# Side-chain swaps in a nanobody against Helicobacter pylori MsrA/MsrB

The target is the MsrB domain of peptide methionine sulfoxide reductase MsrA/MsrB from Helicobacter pylori.

Target sequence: DEVLKKKLTKLQYEVTQNKHTEKPFENEYYNKEEEGIYVDITTGEPLFSSADKYDSGCGWPSFSKPINKDVVKYEDDESLNRKRIEVLSRIGKAHLGHVFNDGPKELGGLRYCINSAALRFIPL

Starting nanobody (both chains are numbered sequentially): EVQLLESGGGLVQPGGSLRLSCAASGFTFSPYAMSWVRQAPGKGPEWVSGIYIPTGTLYYARSVEGRFTISRDNSKNTLYLQMNSLRAEDTAVYYCAKLEADFSGDEPRFSVHRGQGTLVTVSS

Predicted starting complex, target first:
């Protein structure tokens, strides 16, 4: 974990390791439309594809699903007196964000609301 | 000096099968994450399938899951994509891609190297 502190920006470290949430509309990927994949910044594991990214209007990058169902884990999150489901990367165990059930029904009904600082985009 | 050479493309009828091969040279094949990316005419590139090396986890885009199988043979430095039940929408140039992750510097760096591609046309 000391290596992560040295390799990551403060924002990347606080988001992935200490569960901070970026500001809406003030993060790197909320409006990114380029084709590519999004990997876990801490490990390089592919997590999301641009093919599953959509504009939810929420101010953070939103995906309808992960690139594979097994790359993320889920935990209950009742912080701030709200019930949410936290999404973490399986291998890096990095905090990514939360998943909600208000996504487009034609895409499975889920909205993965993910911090840009937990991801690195790789263009294809 | 990294070289990736795709082969096995061609014209096939809907419902048919093809096996793509990617011969790799100029690097030690076995320790790298490998993927297939495709680009249909007039569209952006789409990540299709991959192998993430530390875990051996196989990844598939939803559009190809159950129909395509990625595999590799380290003794032959070759990546494969077995494509079954092909559909017209699978028509694209298919690229073999090597994903690199570098944590040796002052920040994580990620890049993709891809070959020239092999054309698959699915048409009656």

All structures here are computed rather than measured, so every effect on binding is a prediction.

1. The nanobody swaps Y52->Q, F103->H and V112->F together leave predicted binding essentially unchanged. In CDR2, Q52 keeps target E45 but gives up P46 and I91, while in CDR3, H103 loses the packing against target T42 and T43. The larger F112 reaches beyond target I122 to I37 and L124. Gains and losses may cancel, and the starting design remains the current lead.

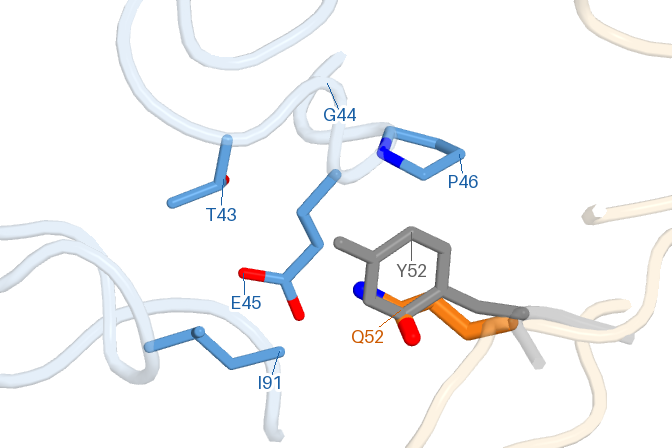
Y52->Q near target E45, P46 and I91, with the old side chain gray, the new one orange and target residues blue. Here and below, any dashes link polar atoms that lie close in one sampled model; some don't hold up in repeat predictions, and the text doesn't count them.

2. With V112->E, predicted affinity decreases. Valine rests against target I122, whereas glutamate finds no steady partner, probably because a charged group suits this hydrophobic spot poorly. Binder S104 and G105 also lose their backbone hydrogen bonds to target K7.

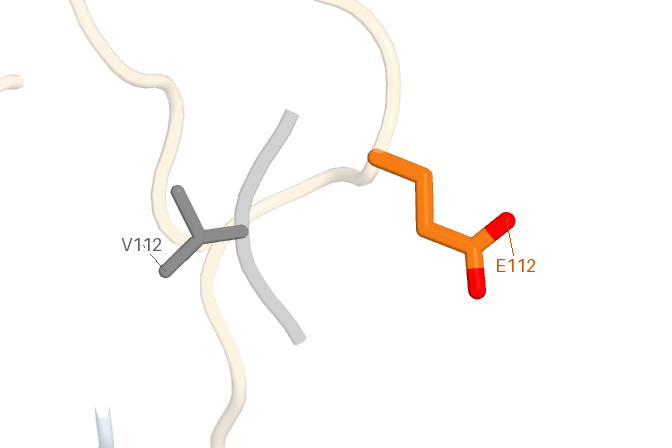
V112->E, with the old binder superimposed on the new pose.

3. The candidate carrying T55->M, S104->Y and S111->F ranks far lower. Originally, S104 makes a backbone hydrogen bond to target K7, T55 grazes target R90 and I91, and S111 grazes target I122. With three bulkier side chains, the nanobody cannot be placed reliably, and no single swap can be blamed.

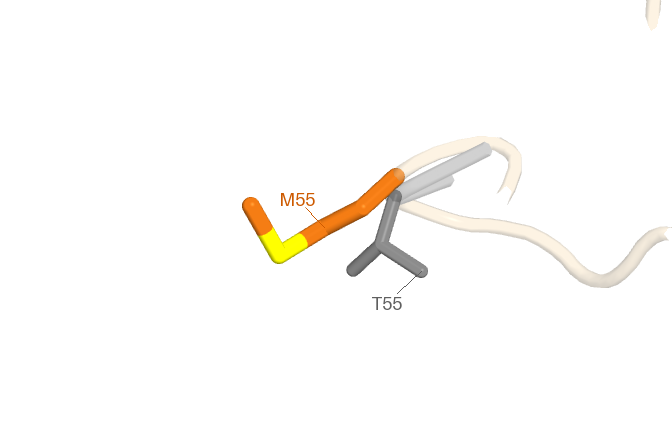
T55->M, with the old binder overlaid on the new pose.

4. S111->F alone ranks about level with the current lead. The serine's marginal contact with target I122 gives way to a ring with no lasting contact. This swap by itself therefore does not account for the previous result.

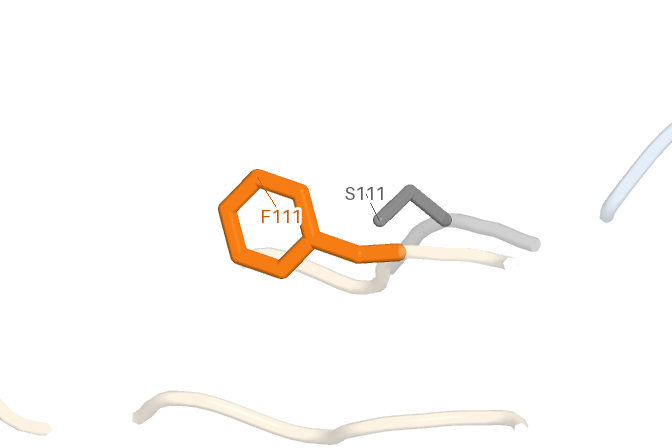
The S111->F swap in CDR3.

5. Predicted binding is effectively unchanged by D106->K. Either side chain only skims target K6 and K7, which may be why reversing the charge matters so little. Target R120 gains a salt bridge with binder E107 but loses a backbone hydrogen bond with binder P108.

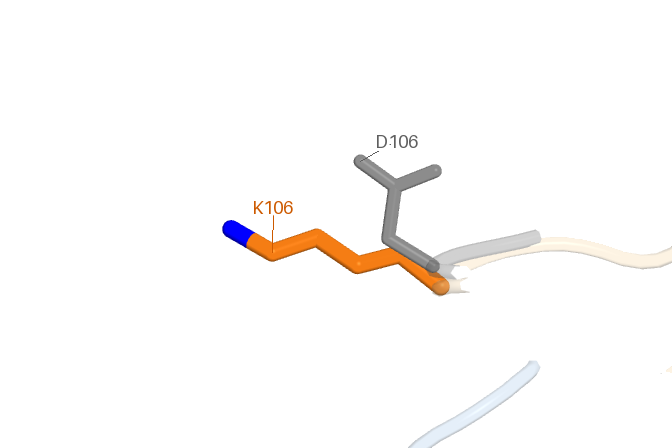
The D106->K swap in CDR3.

6. E107->W makes no appreciable difference to the ranking. Like glutamate, tryptophan merely brushes target K7, so its large ring adds no real packing. The starting design is still the current lead.

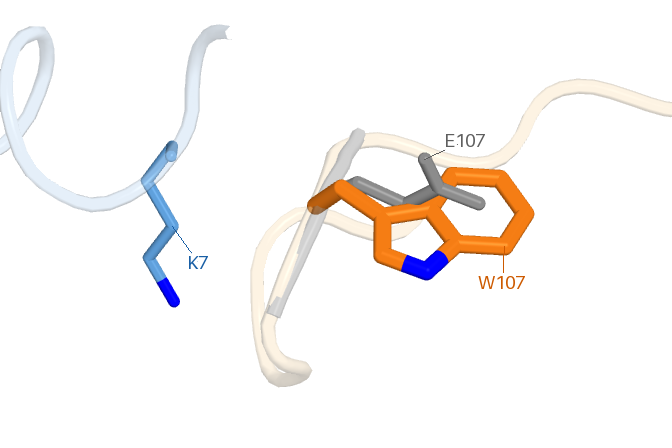
E107->W beside target K7.

7. When L99->K, F103->N and D106->Y are combined, the modelled interface deteriorates sharply. No dependable pose remains to inspect. Of the original residues, F103 does the most, lying against target T42 and T43, while L99 sits lightly by target G44, P46 and I122. Removing the ring and putting a charge near nonpolar residues are both plausible causes.

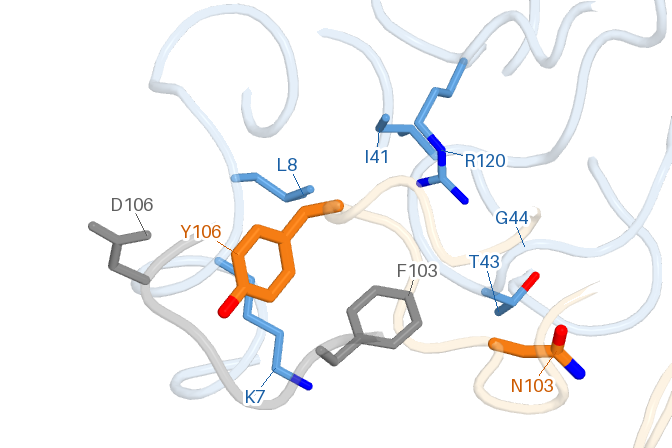
F103->N and D106->Y near target K7, T43 and R120, with the old binder laid over the new pose.

8. The combination of E107->Q, R109->W and F110->K greatly underperforms in silico, leaving the binding pose uncertain. Binder E107 and R109 have little contact to lose, but F110 nestles among target V39, I41, G44, R120 and I122. A lysine in that largely nonpolar site, beside an arginine, is the likeliest culprit, although it is not tested alone.

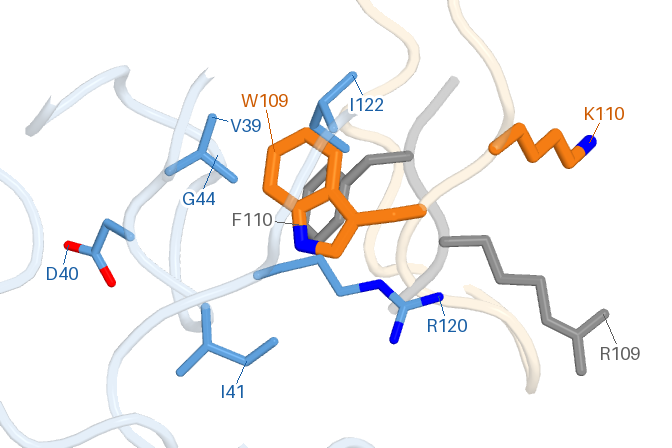
F110->K and R109->W, with target V39, I41, R120 and I122.

9. With V112->L, predicted affinity increases. Leucine keeps the contact with target I122 and extends to L124. One extra carbon seems to cover this hydrophobic patch better, outweighing a lost backbone hydrogen bond between binder S104 and target K7. This candidate becomes the current lead.

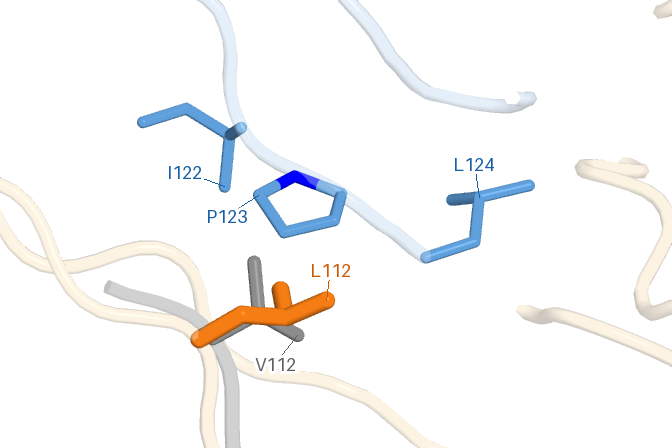
V112->L beside target I122, P123 and L124.

10. Adding I53->P, D106->P and E107->R gives a candidate that ranks higher. Where glutamate only grazes target K7, arginine hydrogen-bonds to the backbone of target K6 and lies against T9. Neither proline gains a contact; they might stiffen their loops, but that is conjecture. All three swaps are carried forward.

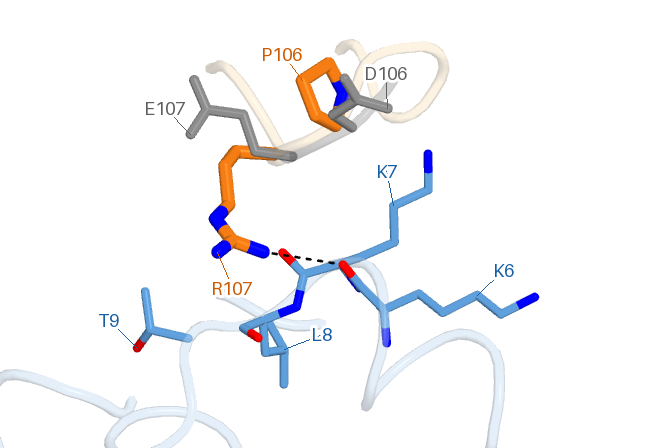
E107->R and D106->P alongside target K6 through T9.

11. The reversal R107->E reduces predicted binding. The hydrogen bond to target K6 and the packing on T9 both disappear. Because the prolines stay in place, this comparison shows that arginine itself contributes, though it leaves their role open. The current lead keeps R107.

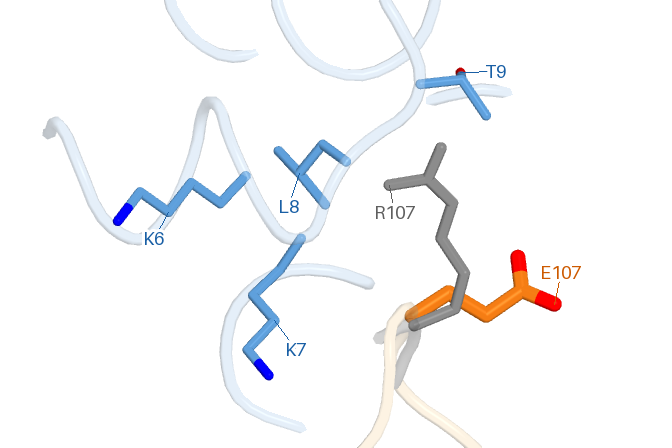
R107->E alongside target K6 through T9.

12. T57->D, in CDR2, ranks lower. Threonine touches target N68 and hydrogen-bonds to R90, while aspartate forms a salt bridge with R90 and lets go of N68. Neighbouring binder T55 also loses its hold on target R90. The new charge pair apparently fails to repay the contacts it displaces.

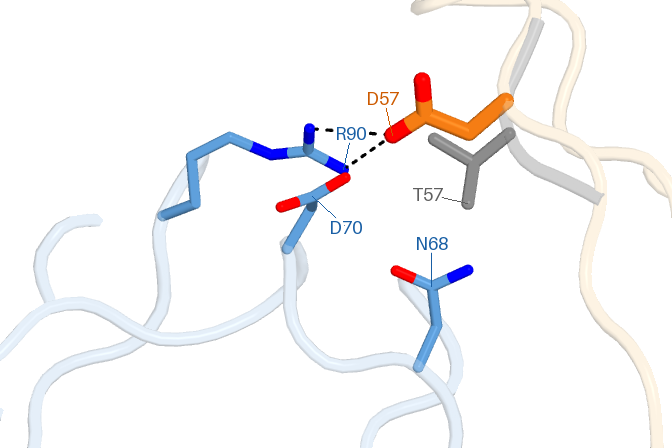
T57->D among target N68, D70 and R90.

13. After F103->D, predicted affinity decreases steeply. The backbone hydrogen bond to target K7 survives, but the packing against T42 and T43 is gone. Histidine loses that packing too in candidate 1, without an overall penalty, so either its companion swaps compensate or aspartate's small size and negative charge carry an additional cost.

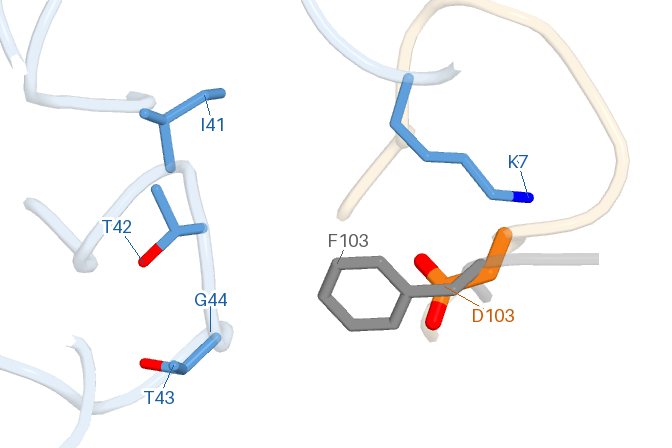
F103->D near target K7, T42 and T43.

14. S104->Y, R107->L and F110->M together reduce predicted binding severely, and no trustworthy pose emerges. Leucine's side chain cannot make arginine's hydrogen bond to target K6, and flexible methionine replaces the flat ring seated by target V39 and I122. Either could matter, as could Y104, which also appears in candidate 3.

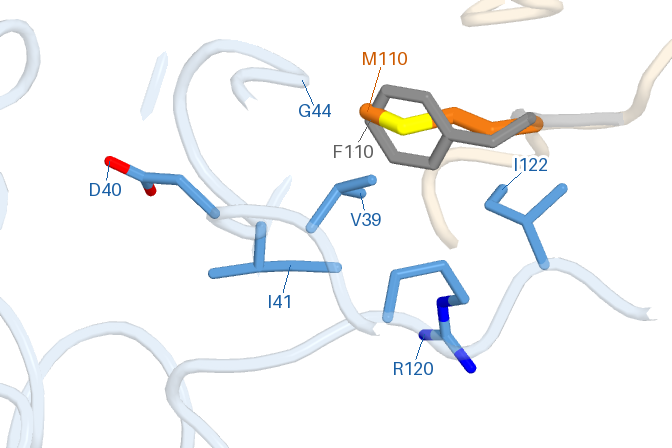
F110->M among target V39, I41, G44, R120 and I122.

15. The L58->I candidate outperforms the current lead in silico and replaces it. Both isomers make the same backbone hydrogen bond to target N68, so the direct contact does not explain the gain. Nearby, binder W47 and Y59 now lean on target S49, with Y59 adding a hydrogen bond to it while leaving target N68 and V71. Branching closer to the backbone may subtly reseat this region.

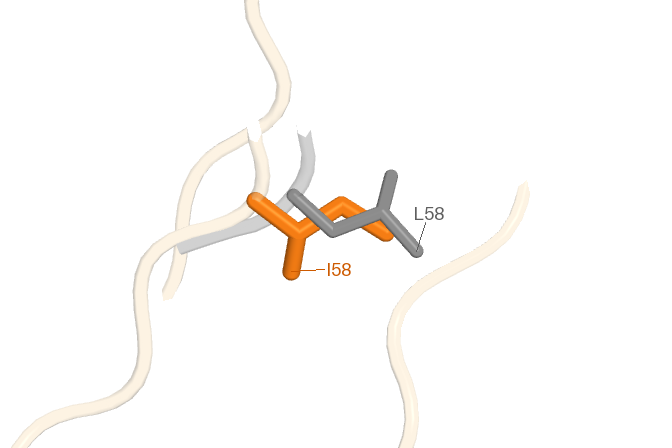
The L58->I swap in CDR2.

16. With G105->S, the modelled interface deteriorates. The backbone hydrogen bond to target K7 persists, but farther away target S49 loses its packing with binder W47 and its hydrogen bond with binder Y59. Glycine may permit a loop shape that serine adopts less easily, though the local contacts offer no explanation.

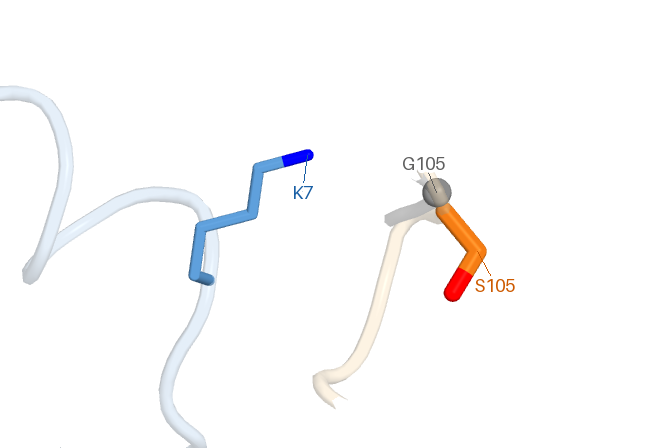
G105->S beside target K7.

17. L112->Y ranks far lower. Tyrosine touches the same target residues as leucine does in the current lead, I37, I122 and L124, but binder W47 and Y59 come away from target S49. Phenylalanine is tolerated here alongside other swaps in candidate 1, so a ring alone may not be the problem. Tyrosine's added length and polar hydroxyl may fit the patch poorly.

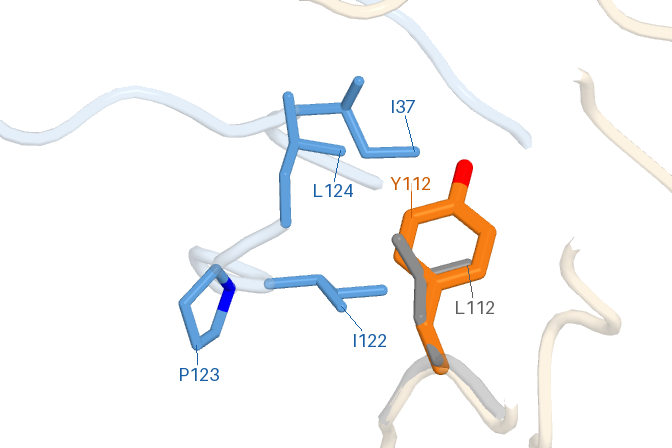
L112->Y near target I37, I122 and L124.

18. Under Y52->R, F103->Y and G105->W, predicted binding is greatly reduced, with no convincing placement on the target. The swaps remove a ring from target E45 and P46, add a hydroxyl to the ring on target T42 and T43, and replace the glycine beside target K7 with the bulkiest residue. Their effects cannot be separated.

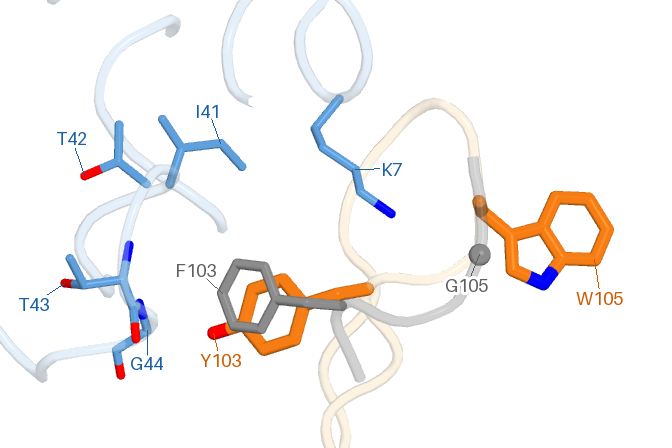
F103->Y and G105->W near target K7, T42 and T43.

The best design overall is candidate 15, which ranks far higher than the start and has a confidently modelled interface. It carries I53->P, L58->I, D106->P, E107->R and V112->L.

Final sequence: EVQLLESGGGLVQPGGSLRLSCAASGFTFSPYAMSWVRQAPGKGPEWVSGIYPPTGTIYYARSVEGRFTISRDNSKNTLYLQMNSLRAEDTAVYYCAKLEADFSGPRPRFSLHRGQGTLVTVSS

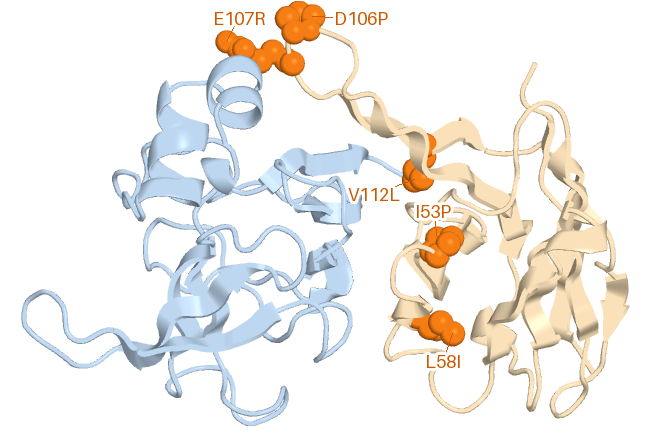
The final complex, with the target pale blue, the binder pale orange and side chains that differ from the start as orange spheres.

The predictions favor a binder that covers the target's hydrophobic strand residues with well-fitted nonpolar side chains. Leucine at binder position 112 spans target I37, I122 and L124, supported by framework V37, P45 and W47. Binder F110 sits against target V39, R120 and I122, though its importance is inferred only from contacts and combined swaps. Elsewhere in CDR3, the preferences are phenylalanine at 103 against target T42 and T43, glycine at 105 beside target K7, and arginine at 107 reaching target T9 and the K6 backbone. In CDR2, they are threonine at 57 and isoleucine at 58, with Y59 hydrogen-bonded to target S49.

The same predictions argue against acidic residues at binder positions 57, 103, 107 and 112, tyrosine at 112, and serine at 105. Extra bulk or charge that finds no partner on the target, as with F111 or K106 in the binder, brings no expected benefit.